# Mutations in a nanobody directed at a Phytophthora pentacotripeptide-repeat region

The binder, a 126-residue nanobody, covers a mostly helical surface where hydrophobic side chains lie among many acidic ones. This surface belongs to the pentacotripeptide-repeat region of a PRORP domain-containing protein from Phytophthora. All structures are computed, and effects on binding are predicted from them rather than measured.

Target: MDACLRFRMLDQAMELYDEAVNQAVVLDLPAYDALLRALLDAKRLEEATEILREVSAGEDVIPMENTFLPVLMGLVNAREYGHATELMKQGISRGVEFTSETFHPLLTLAERDSESTDSLIGFLSFIEESWEEYRTFDDFGDEDSDVDDPEDPLRSP

Starting nanobody: EVQLVESGGGLVQPGGSLRLSCAASGRTSSIVRMAWFRQAPGQEREFVAGIFVRLGVTLYADSVRGRFTNSRDNSKNTLYLQMNSLRAEDTAVYYCAALTKRGVYDMTDPIALDYWGQGTLVTVSS

The predicted pose of the binder on its target:
């Protein structure tokens, strides 16, 4: 099946998906996985993102961590850090647990950027806050509280 | 409480290099981010470079990307700033700062940082 035929079939699959949504027909998770992968392979990131956002907002199917990862990788590779952050927040609100299987690949991509943009800082801050492994153990240099901190002079309005 | 002490400032010719050090002591395990800021006379403090300590990710201001390298020696709780290809506009007092509160804080905003060193002067002049 040549590339032109696949493009036409993907457009038809998207038309059928839109119709299923309009009629409140629920696809199963394997069907969503296949559609998302096809869209990402075709470089149709925006459409894949919107479908995942819609599925995550719905009540019928809860995406799994591995459903999110390909779309998140596409967003981070495109430097769409705000969209990636919002998708992860949406997944967490639905009970998805993101692990090192997601965080490691995303950080590897983000380190290529190293710009100090608001969206990247927000994304990295969100990962730091969400990554359970980093919340539970210090390397060493455990500092028991000896003295209360003084007021931070730079915190005034 | 955290204490930060900068060192390594000095006078250097344009095109030259300097390496700044920031030694952290006290409750260093509570540090989640460290950053370098600089302040030229009559200017506000400007973000230079920062590190998400646990993630190991470093970020840079556009004005220094490619010329400055931020790194950390975890065993010594020391943040380094390698400054190459220095220019006259890099002349400033350089400050080390740390954040000890978890959360979505913008470490490029000086107001977000809890602890500050006294600064070290870098002068770039022919």

Numbering is sequential along each chain and follows no antibody scheme. Initially, the binder's CDR2 residues Phe52, Leu55, Val57 and Leu59 surround target Leu124, while Arg33 in CDR1 pairs with target Glu128. Each mutant is built from, and compared with, the template, meaning the best design so far.

(1) With R102Y included, the binder is predicted to outbind the template. In CDR3, Arg102 hydrogen-bonds to the backbone of target Glu128 but lies near the like-charged target Arg135. Tyr102 instead rests against Glu128, as does binder Phe52 in the shifted pose. Relief of the arginine pairing may explain the gain. R102Y is carried forward.

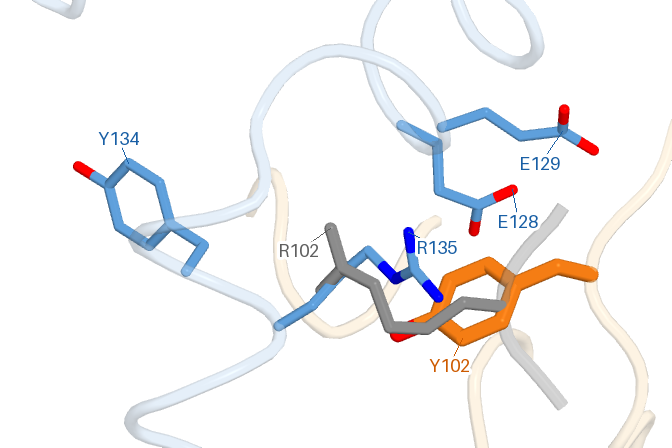
R102Y, with the old side chain gray, the new one orange, and target Glu128, Glu129, Tyr134 and Arg135 blue. In every panel, a dashed line is a polar contact in that particular model; the discussion ignores those that don't recur across predictions.

(2) If S29R is introduced, the predicted verdict is essentially no change in binding. Ser29 in CDR1 has no stable target contact, and arginine only grazes target Asp149 and Glu151. The pose shifts and binder Leu55 meets target Tyr134, without evident benefit. The template stays.

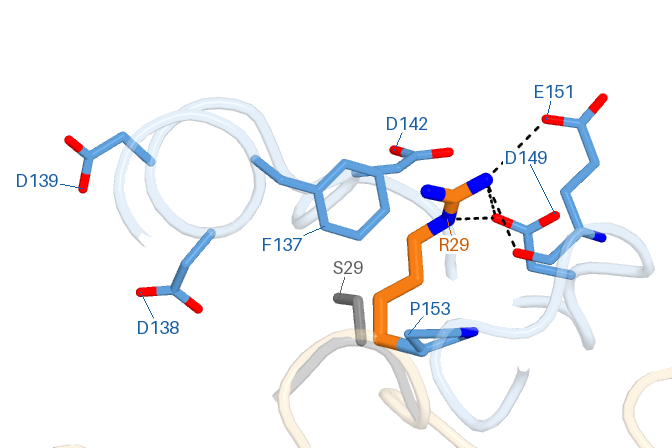
S29R, with target residues including Phe137, Asp149 and Glu151.

(3) The computed outcome of Y102S is about equal engagement of the target. Serine makes no lasting contact, and both binder position 102 and Phe52 lose their packing against target Glu128. The earlier gain therefore probably owes more to removing arginine than to adding a ring. Tyr102 is retained.

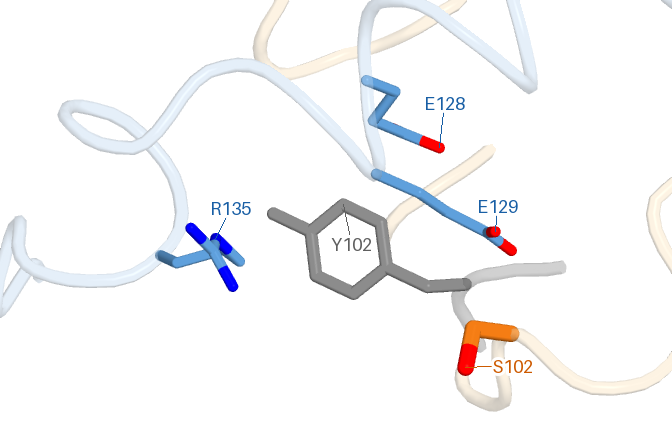
Y102S, with target Glu128, Glu129 and Arg135.

(4) Against the template, F52L+R54L+D106E is predicted to bind far worse. In the template's CDR2, Phe52 lies against target Leu124 and Glu128, and Arg54 against target Arg135. Asp106 in CDR3 sits near target Asp118, and glutamate keeps that like charge. The mutant cannot be placed reliably, so no single mutation can be blamed, and all are dropped.

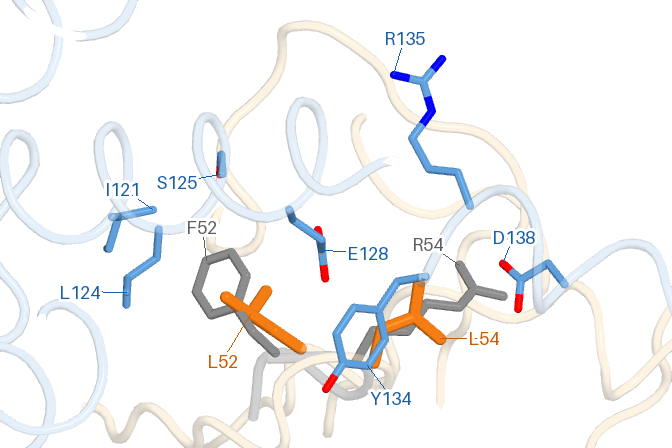
F52L+R54L, with target residues including Leu124, Glu128 and Arg135.

(5) With R33N, the modelled association seems to deteriorate greatly. Binder Arg33 supplies a hydrogen bond to target Ser125 and a salt bridge to target Glu128, whereas the mutant has no dependable pose. Short, neutral asparagine probably lacks the reach and charge to replace this anchor. Arg33 stays.

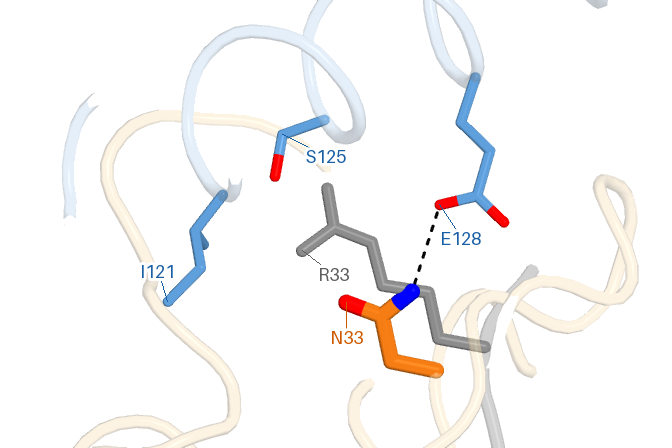
R33N, with target Ile121, Ser125 and Glu128.

(6) As long as T58P is included, the binder is expected to outperform the template. Thr58 in CDR2 only brushes target Ser114. In the adjusted pose, proline packs against target Glu111 and its backbone hydrogen-bonds to Ser114. These contacts, perhaps with a stiffer backbone, may account for the improvement. T58P joins the template.

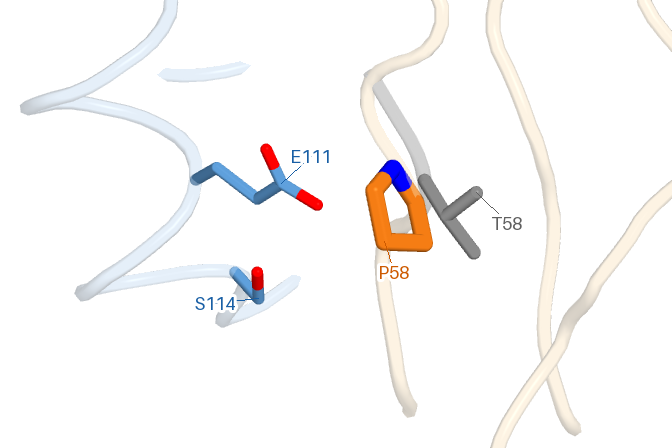
T58P, with target Glu111 and Ser114.

(7) If V57I+Y105F+L113F is introduced, the prediction is severe impairment. Binder Val57 sits against target Leu107 and Leu124. In CDR3, Tyr105 skims target Ile121 and Ser125, and Leu113 has no regular partner. No convincing complex emerges for the mutant. Crowding by isoleucine is possible, but the cause is unresolved, and the set is discarded.

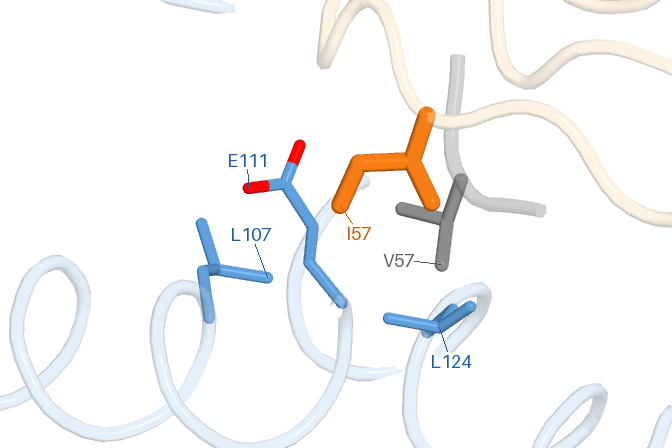
V57I, with target Leu107, Glu111 and Leu124.

(8) The predicted outcome of L55S is a large loss of engagement. Binder Leu55 nestles among target Leu107, Leu124, Ile127, Glu128 and Trp131, and with serine the binding mode becomes uncertain. A small polar side chain would presumably leave this largely hydrophobic patch uncovered. Leu55 is kept.

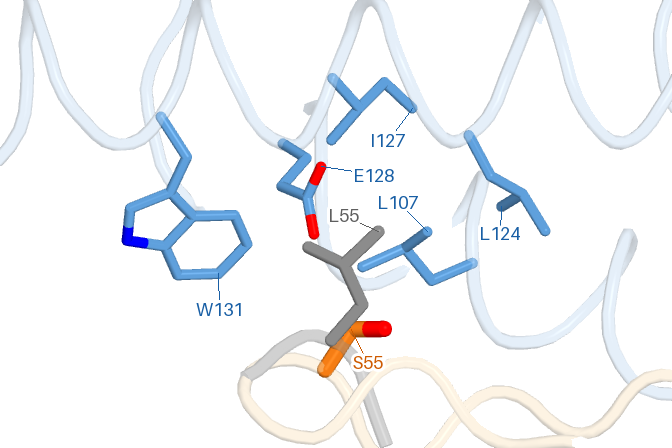
L55S laid onto the template's pose, with target Leu107, Leu124, Ile127, Glu128 and Trp131.

(9) Relative to the template, R54F gives weaker predicted binding. Binder Arg54 now forms a salt bridge with target Glu132, which phenylalanine exchanges for packing and a backbone hydrogen bond with target Tyr134. The pose shifts, bringing binder Val57 against target Glu111 and moving framework Arg65 away from target Arg79. In this background, the lost ion pair apparently outweighs those gains. The template is unchanged.

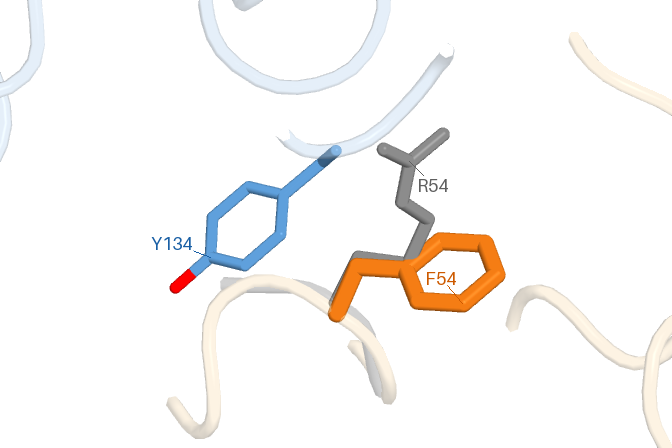
R54F and target Tyr134, with the template binder laid onto the new pose.

(10) With L55Y, the computed association seems to weaken sharply. Leucine's contacts around target Leu107, Leu124 and Trp131 give way to a complex that cannot be modelled with confidence. Since both serine and tyrosine fare badly, the site probably prefers a medium-sized nonpolar side chain. Binder Leu55 remains.

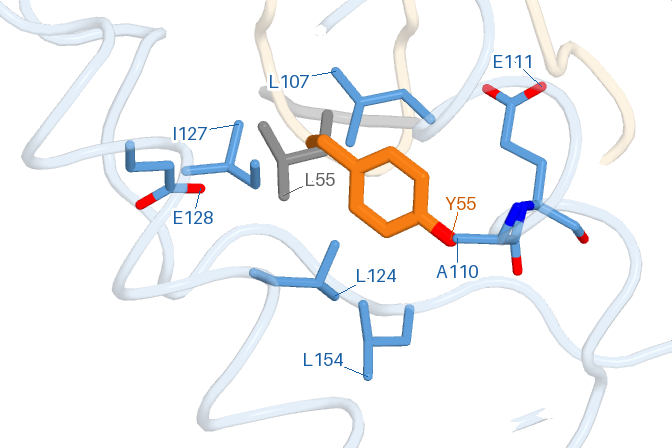
L55Y, with target residues including Leu107, Leu124, Ile127 and Glu128.

(11) Carrying S29R+R54F+V104I, the binder is predicted to underperform the template. Arg29 gains packing against target Phe137, while CDR3 position 104 only grazes target Ser125 with either side chain. Binder Phe54 again trades the target Glu132 salt bridge for contact with Tyr134 as the pose moves. The resemblance to R54F alone suggests that the other mutations do not offset it. This mutant is set aside.

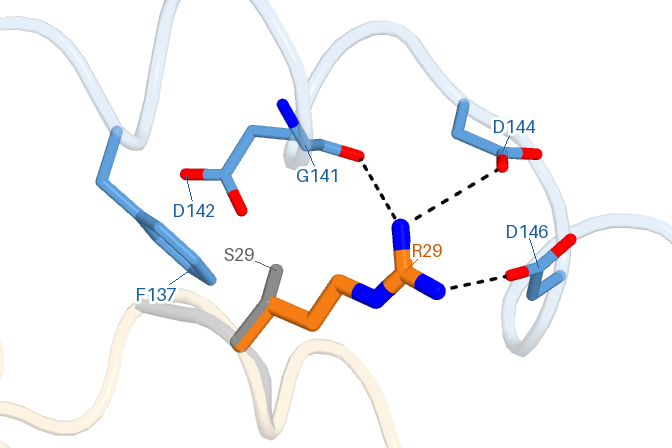
S29R, with the template binder laid onto the new pose and target residues including Phe137, Asp142 and Asp144.

(12) If R33E+F52Y+G56Q is introduced, the computed verdict is much poorer binding. The mutations reverse the charge facing target Glu128, add a hydroxyl to the ring on target Leu124, and enlarge a CDR2 glycine beside target Glu111. No trustworthy pose results. Losing binder Arg33 is a plausible cause, given R33N, although the effects are not separated. None is kept.

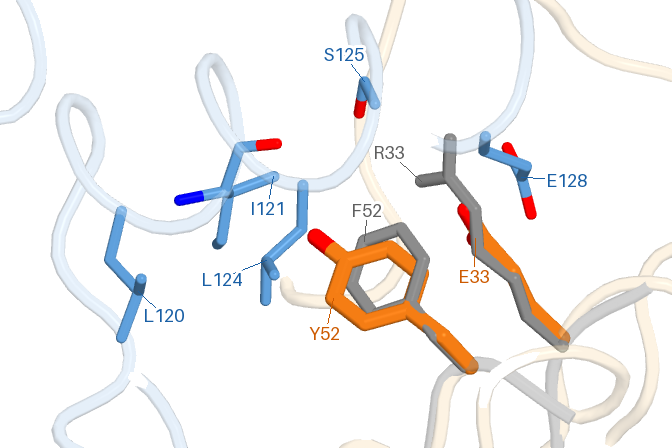
R33E+F52Y laid onto the template's pose, with target residues including Leu124, Ser125 and Glu128.

(13) The predicted outcome of R54F+Y102K+A112D is improved engagement. Binder Arg54 and Tyr102 both contact target Glu132 in the template. In their place, Phe54 lies against target Trp131, Glu133 and Tyr134, while Lys102 packs against Tyr134 and hydrogen-bonds to its backbone. CDR3 position 112 has no stable target contact before or after.

As the pose shifts, binder Phe52 moves from target Glu128 to Ser125, and framework Asp62 gains packing against target Glu115. Binder Arg33 loses its hydrogen bond to target Ser125, and binder Leu55 leaves target Ile127. Because R54F alone is unfavorable, Phe54 and Lys102 may cooperate around Tyr134, though Asp112 could contribute indirectly. Positive charge at position 102 is evidently tolerated in this arrangement. All three mutations are carried forward.

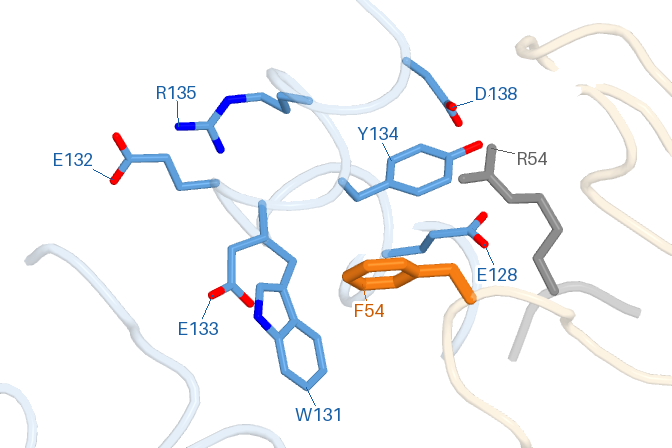
R54F, with target residues including Trp131, Glu132, Glu133 and Tyr134.

(14) With S29Q, the modelled association seems to hold. Serine and glutamine each make only glancing contact with target Phe137, consistent with a peripheral role for this CDR1 position. The template keeps Ser29.

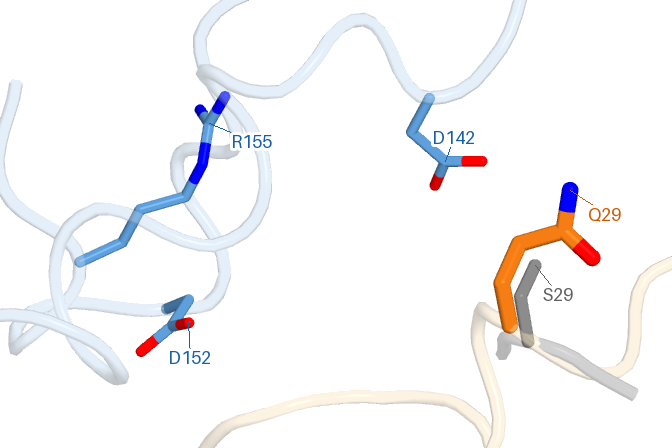
S29Q, with target Asp142, Asp152 and Arg155.

(15) With R27S+F54W+L55F included, the binder is expected to fall far below the template. Ser27 in CDR1 loses arginine's marginal contact with target Phe140. Binder Trp54 leaves target Trp131, Glu133 and Tyr134 for Arg135, and binder Phe55 retains target Leu107, Leu124 and Glu128 but loses Trp131. The shifted pose restores earlier contacts of binder Arg33 and Phe52, yet breaks the hydrogen bond from binder Lys102 to target Tyr134. The larger rings may fit poorly around Trp131, but neither is tested alone. The set is dropped.

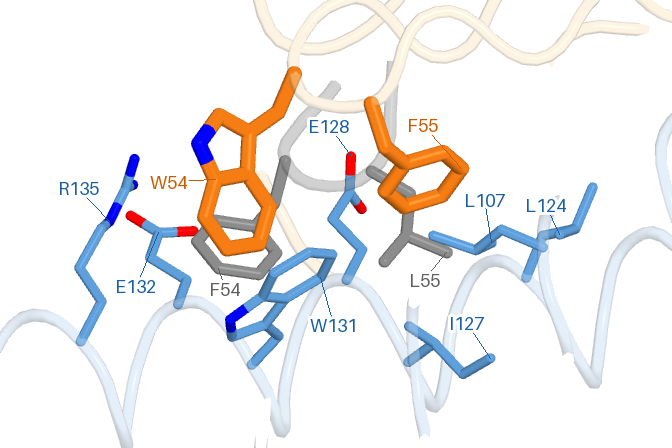
F54W+L55F, with target residues including Leu107, Leu124, Trp131 and Arg135.

(16) If V32Y+F52T+L55F is introduced, the forecast is a large impairment of binding. Val32 in CDR1 lightly touches target Glu128 and Tyr134, binder Phe52 covers target Ile121, Leu124 and Ser125, and binder Leu55 occupies the adjoining patch. The mutant has no reliable placement. Disrupted hydrophobic packing is a reasonable inference, without singling out one mutation. The template stands.

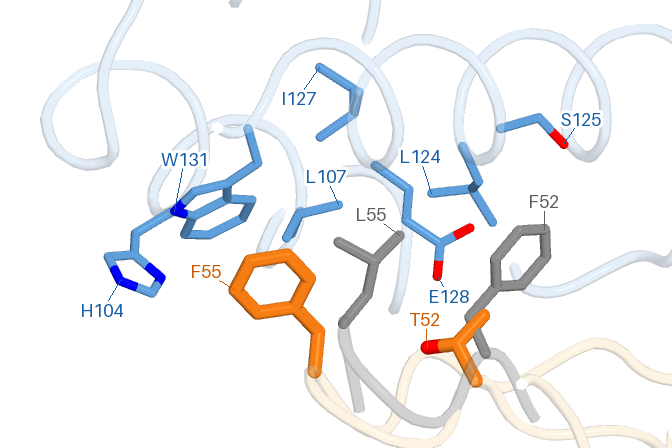
F52T+L55F laid onto the template's pose, with target residues including Leu107, Leu124 and Trp131.

The best design is mutant 13, which differs from the start by R54F+T58P+Y102K+A112D. It is predicted to bind far better than the starting nanobody, through a confidently modelled interface.

Final nanobody: EVQLVESGGGLVQPGGSLRLSCAASGRTSSIVRMAWFRQAPGQEREFVAGIFVFLGVPLYADSVRGRFTNSRDNSKNTLYLQMNSLRAEDTAVYYCAALTKKGVYDMTDPIDLDYWGQGTLVTVSS

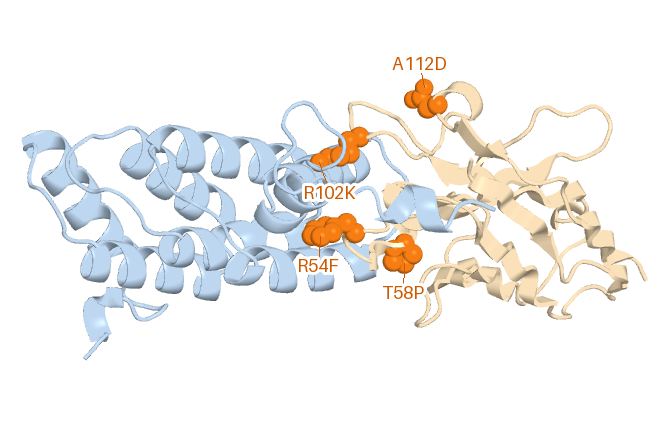
The final complex, with the target pale blue, the binder pale orange and side chains that differ from the start as orange spheres.

The predictions favor a closely fitted hydrophobic CDR2 face, with Phe52, Leu55, Val57 and Leu59 around target Leu124, beside a salt bridge from binder Arg33 to target Glu128. Single mutations support leucine at 55, arginine at 33 and proline at 58 most directly. In the framework, Tyr60 makes backbone hydrogen bonds to target Ser114 and Ser116, and Arg65 pairs with target Glu115, although neither is varied. Binder Phe54 is favored near target Trp131 and Tyr134 only in the company of Lys102 and Asp112.

The predictions argue against removing the charge of binder Arg33, replacing Leu55 with a small polar or bulky aromatic residue, or introducing Phe54 alone. Replacing binder Phe52 also looks risky, though it is changed only in combinations, and the substitutions at peripheral position 29 offer no predicted advantage.